# A nanobody against an OsmC family peroxiredoxin

The starting design, a nanobody, lay across the strands of a bacterial OsmC family peroxiredoxin, with its CDR3 loop reaching the neighbouring helices. All structures and outcomes described here were computed, and none was tested by experiment.

Target: MEDPVSQDKIETIRSSSSGVLGRARNTARGVTVAFDSSSRPQADALTNSEAFLAAVSSCGVTLIEMHAKDTGVPLAGMDVTIEGTRTAAEPNRFARVSMTFELAGVSQTQAESLIETYRQR

Starting nanobody: QVQLVETGGGLVQAGGSLRLSCVASGGDVSKINMGWFRQAPGKERDFVAGIFALSGNIYYQDSVKGRFTISRDNAKNTVYLQMNSLKPEDTAVYYCKAGSAYSFDKPEGFEVWGRGTLVTVSS

Backbone model:
Amino acid sequence: MEDPVSQDKIETIRSSSSGVLGRARNTARGVTVAFDSSSRPQADALTNSEAFLAAVSSCGVTLIEMHAKDTGVPLAGMDVTIEGTRTAAEPNRFARVSMTFELAGVSQTQAESLIETYRQR
Amino acid sequence: QVQLVETGGGLVQAGGSLRLSCVASGGDVSKINMGWFRQAPGKERDFVAGIFALSGNIYYQDSVKGRFTISRDNAKNTVYLQMNSLKPEDTAVYYCKAGSAYSFDKPEGFEVWGRGTLVTVSS
């Protein structure tokens, strides 16, 4: 049986001045994390572009692990490497985003099926 | 074309140790996901340990954590499984596996298996 009838869901995050040039605070649901400008990375925070990439790859890990658990696939662990490419001609945007998956404990067929589930979303 | 040859199996007493070797040819073990599986008589092949090429992360089946260690020697193009504190339930044919990472654009991968090496643990 499918999902219940969907309702619009609004997710909100507030980004604010941190008092440090090139660093913003980002808050949702009482959780705060700092991101740096992608042109001015500092030692103790992801940049804005790294945070964007991390959100995409993190969804890969969480979706695949939950799906494997729900379907009884014996996934022992996984890593996702995500790379965003900027061309010299357009340095302020990603021309390409690639993701590479490594899954442990599963057959090739199981790995391909799990990755395809994520890809469809 | 990657080919894998396991060695180091044999008969050992419970509590003993054994080191398995998997020599690869036609590929570079530092750039391929490598792992060990085992199959006891009448059972399905089970994951034992793996090492990822890209991340370098290592994963173990819970029942072998603390007793088995996977490692690789890139100069010899070889992956090892050091098995300590062996128990009779570790008796199985142990297989080396090589496999690809899976890219988002082309999720098709490959896997290659060795012929296996028998480990028998007597009580």

Numbering is sequential along each chain and follows no antibody scheme. CDR2 gathered around target D79 and E102, while framework F47 rested on target A76, A104 and G105. In CDR3, Y102 and F104 lay between strand and helix, and G109 and E111 held target Q108. Each mutant was made from, and compared with, the best design so far, called the reference. All substitutions were in the nanobody.

## CDR2 and the acidic strands

Against the reference, L54F likely tied on binding. The CDR2 leucine had rested on target T100 and E102, with its backbone hydrogen-bonded to E102. The mutant could not be placed reliably, so the tie said little about how a ring fitted there. Leucine stayed.

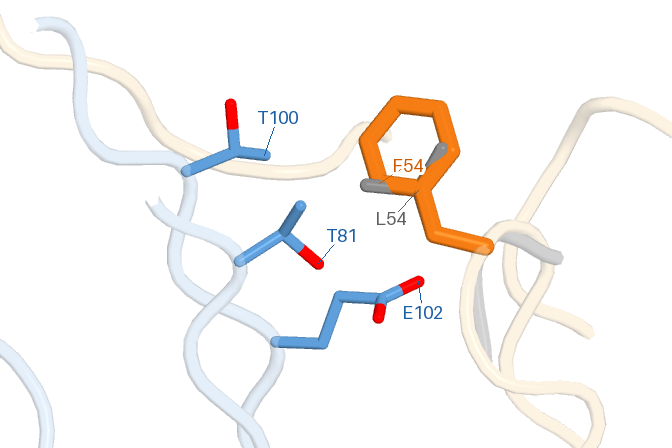
L54F near target T81, T100 and E102, with the old side chain gray, the new one orange and target residues blue. Here and below, any dashes link polar atoms that lie close in one sampled model; only those that persist from model to model count as bonds in the text.

With N57Y, predicted binding went down. The CDR2 asparagine had leaned on target D79 and hydrogen-bonded to it. The tyrosine's position was uncertain, but its bulk may have crowded the aspartate. It was not kept.

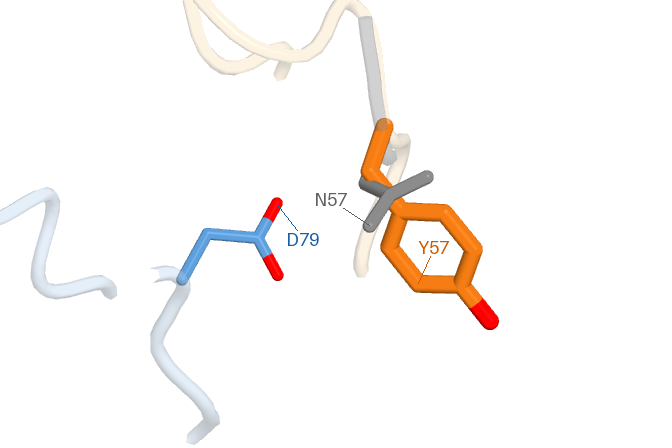
N57Y beside target D79.

The affinity of the Y59E, A101F mutant was estimated to be lower than that of the reference. Y59 had covered target G77 and A104 and hydrogen-bonded to D79 and the M78 backbone, whereas A101 in CDR3 only grazed target T100 to E102. A glutamate near D79 could be repelled, but without a dependable structure or separate mutants the cause remained open. Both were discarded.

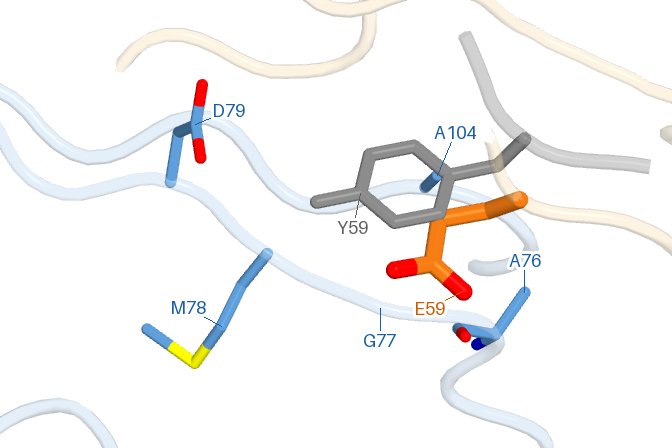
Y59E among target A76, G77, M78, D79 and A104.

## CDR3 between strand and helix

Upon F104Y, the complex was predicted to form far more readily. Like phenylalanine, the tyrosine lay against target M99, F101, Y118 and R119. Its backbone now also paired with that of M99 and hydrogen-bonded to R119, while nanobody P107 settled onto target I115 and R119. The gain may have come from a better-seated loop, since the added hydroxyl had no evident partner. This mutant became the reference.

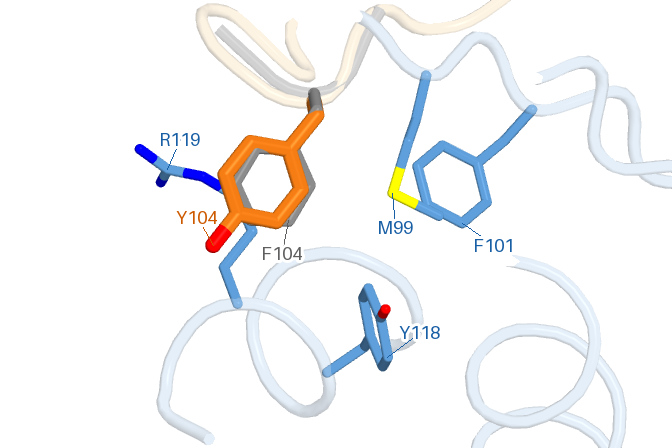
F104Y with target M99, F101, Y118 and R119.

In the modelled complex, the Y102F, E111L mutant bound far less favorably than the reference. Y102 had paired backbones with target F101 and lain along helix residues A111, E112 and I115. E111 had nestled against target Q108, hydrogen-bonding through both backbone and side chain. The substitutions removed polar groups at both sites, but no reliable structure emerged to show the effect. Neither was kept.

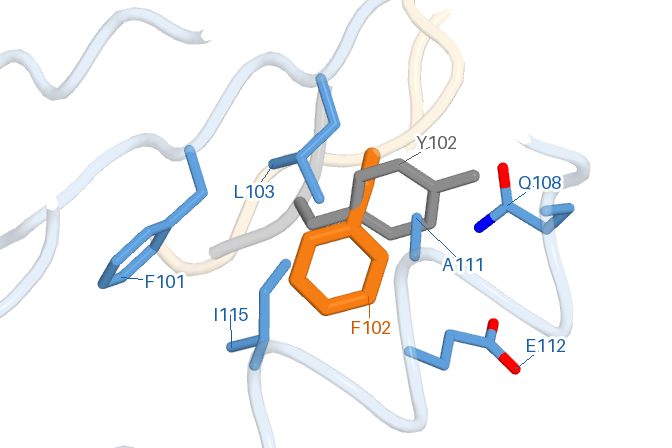
Y102F with target F101, Q108, A111, E112 and I115.

Weaker binding was computed for Y59F with Y104P. F59 still covered target G77 and A104 but lacked the hydroxyl that had bonded to M78 and D79. P104 retained only a contact with target R119; proline has no backbone NH to donate, and the pairing with M99 disappeared. Nanobody P107 also left the helix. Either substitution could have been responsible, and both were dropped.

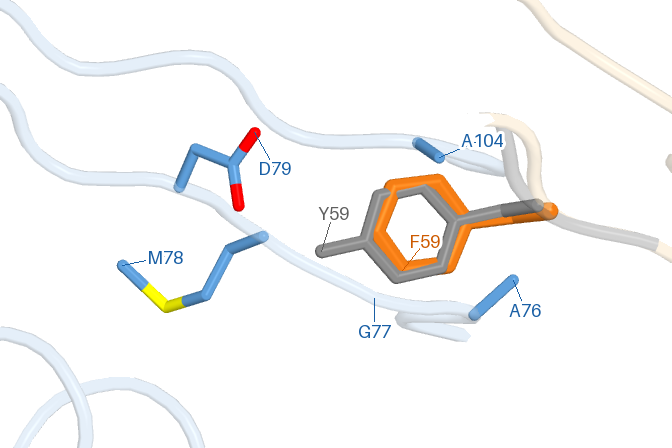
Y59F among target A76, G77, M78, D79 and A104.

The combination of L54Q and Y104F likely lost to the reference on binding. Q54 gave up the leucine's contacts with target T100 and E102 and merely brushed T81. F104 kept its nonpolar contacts and the pairing with target M99, but its backbone bond to R119 vanished, as did P107's contact there. Undoing the earlier gain may have sufficed, leaving the glutamine's share unknown. The reference stood.

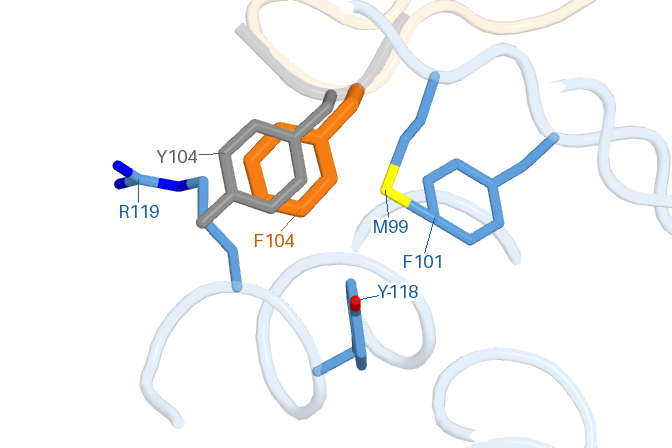
Y104F with target M99, F101, Y118 and R119.

For Y102F alone, predicted binding fell. The phenylalanine preserved the pairing with target F101 and the contacts with A111, E112 and I115. Only nanobody P107's contact with I115 was lost, so the structure did not clearly explain the hydroxyl's value. The drop was smaller than with E111L included, suggesting that E111L had added a cost of its own. Tyrosine was retained.

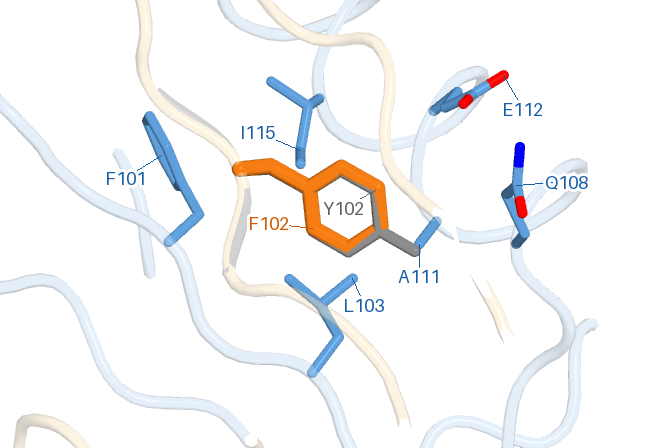
Y102F with target F101, Q108, A111, E112 and I115.

## The strands beneath CDR2 and CDR3

The F52M mutant's affinity was estimated to be higher than that of the reference. The CDR2 phenylalanine had spanned target M78, D79, E102, L103 and A104. The slimmer, flexible methionine touched only E102 and A104, and nanobody P107 lost target I115. These reduced contacts did not account for the gain, but the mutant became the reference.

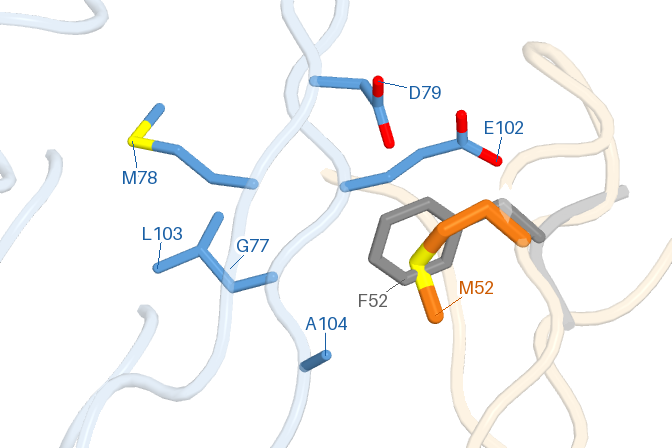
F52M over target G77 to D79 and E102 to A104.

Upon A101V and Y104T, the modelled complex formed less readily. V101 made firmer contact with target T100 and E102. T104 hydrogen-bonded to the target M99 backbone but no longer reached F101, Y118 or R119. Nanobody Y102 shifted toward target F101 and R119, and G109 lost its bond to target Q108. Threonine may have been too short, although the valine's effect was not separated. Both were set aside.

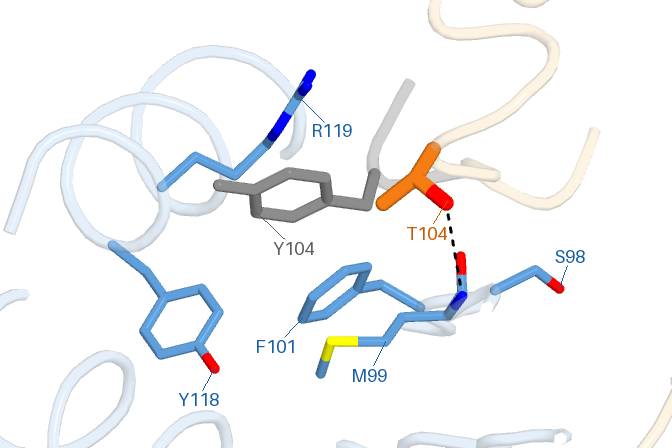
Y104T with target S98, M99, F101, Y118 and R119.

The M52F, N57G mutant was modelled as binding more favorably than the reference. The restored ring regained its broad footprint, while G57 gave up the hydrogen bond to target D79. Nearby, nanobody S55 gained a hydrogen bond to target E102, and L54 traded side-chain contact with E102 for T81.

This mutant became the reference. It differed only by N57G from the F104Y design, already surpassed, so glycine evidently helped when F52 was present. Given the loss with tyrosine at 57, CDR2 perhaps needed room or backbone freedom there more than another bond to D79.

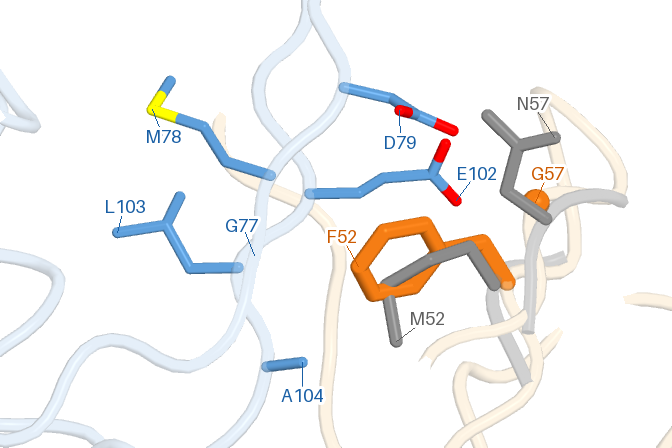
M52F and N57G near target G77 to D79 and E102 to A104.

## The loops around target T100 to Q108

Much weaker binding was computed for N33P with S103D. In CDR1, proline touched target E102 as asparagine had. In CDR3, D103 gained a hydrogen bond to target T100, which serine had only skimmed, but nanobody S55 lost its new bond to E102. Proline may have strained CDR1, or the added charge may have suited the acidic surface poorly. Neither was tested alone or kept.

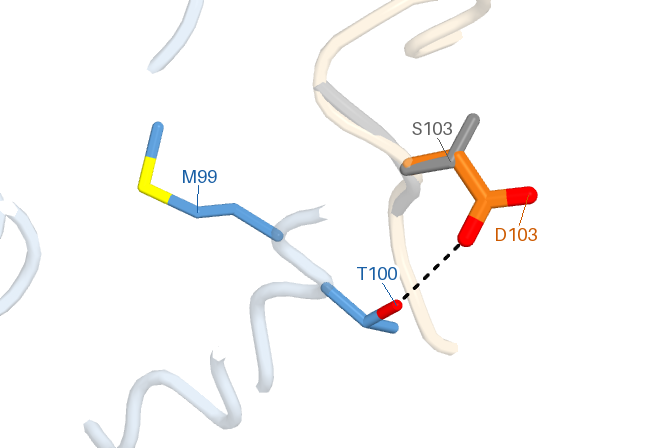
S103D beside target M99 and T100.

Against the reference, K97R with D105S likely tied on binding. K97, at the base of CDR3, had hydrogen-bonded to the target V106 backbone, whereas arginine only grazed V106 to Q108. Position 105 remained at the fringe of target R119. The lost bond was either dispensable or offset, and the reference was unchanged.

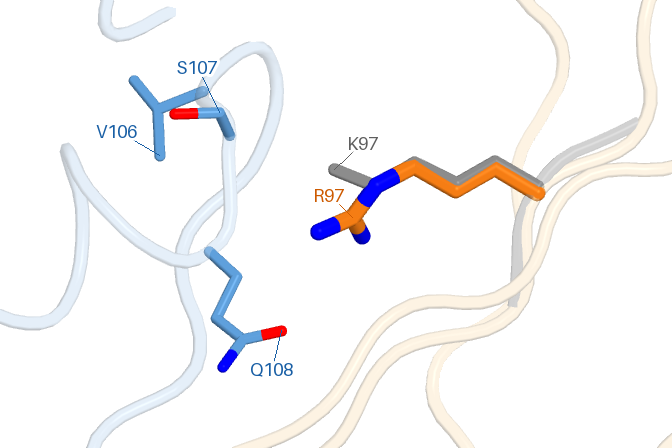
K97R near target V106, S107 and Q108.

With Y104L, predicted binding stayed about level. Leucine still pressed against target F101, Y118 and R119, although the M99 contacts and the backbone bond to R119 were gone. Neither a ring nor those bonds therefore seemed essential, and why leucine matched tyrosine when phenylalanine had not remained unexplained. Tyrosine stayed.

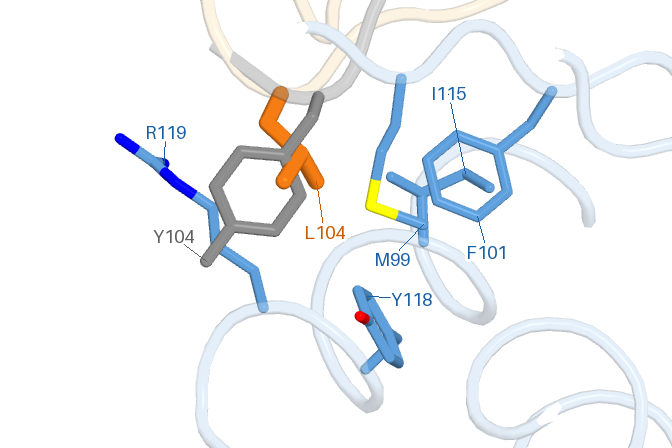
Y104L with target M99, F101, I115, Y118 and R119.

The L54Y mutant's affinity was estimated to be close to that of the reference. Tyrosine kept the leucine's contacts, added side-chain contact with target E102 and reached E83 with a hydrogen bond. As with L54F, a ring brought no clear advantage, and leucine was retained.

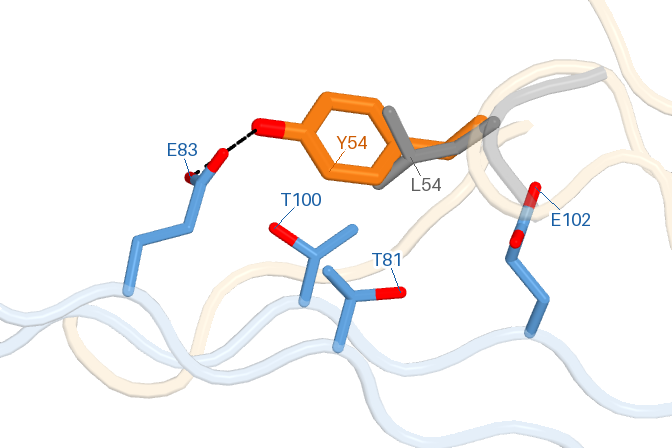
L54Y with target T81, E83, T100 and E102.

Upon N33E, the complex was predicted to form far less readily. Asparagine had rested on target E102, but glutamate lost that contact and only skimmed L103 and A104. Repulsion between the two carboxylates was a plausible cause. The earlier proline mutant had also fared poorly, so charge might not have been the only constraint here. N33 was kept.

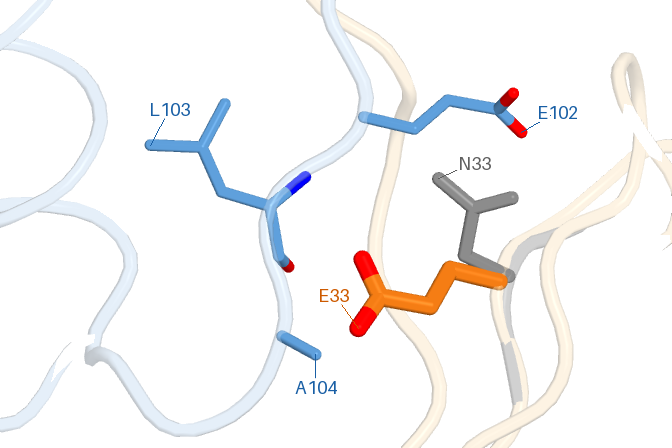
N33E near target E102, L103 and A104.

## What the target wants

The best design carried N57G and F104Y. It had a confidently modelled interface and was predicted to bind far better than the start.

Final nanobody: QVQLVETGGGLVQAGGSLRLSCVASGGDVSKINMGWFRQAPGKERDFVAGIFALSGGIYYQDSVKGRFTISRDNAKNTVYLQMNSLKPEDTAVYYCKAGSAYSYDKPEGFEVWGRGTLVTVSS

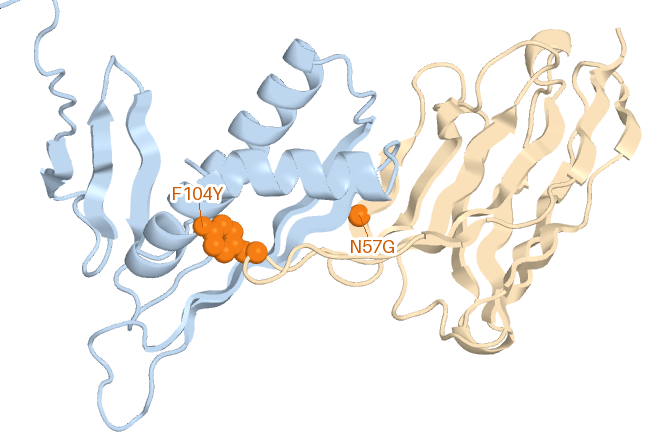
The final complex, with the target pale blue, the nanobody pale orange and the side chains that differ from the start as orange spheres.

In CDR3, the predictions favored tyrosine at 102 along the target helix and a sizeable side chain at 104 against target F101, Y118 and R119. Tyrosine served well at 104, and leucine about equally. Phenylalanine did worse at both positions, and mutants with proline or threonine at 104 also lost ground. E111 appeared worth preserving beside target Q108.

Over the strands, the predictions favored glycine at 57, phenylalanine or methionine at 52, and leucine or tyrosine at 54. S55 and Y59 supplied hydrogen bonds around target D79 and E102, although their individual worth was not isolated. The clearest things to avoid were a bulky ring at 57 and a negative charge at 33, where neutral asparagine was preferred next to target E102.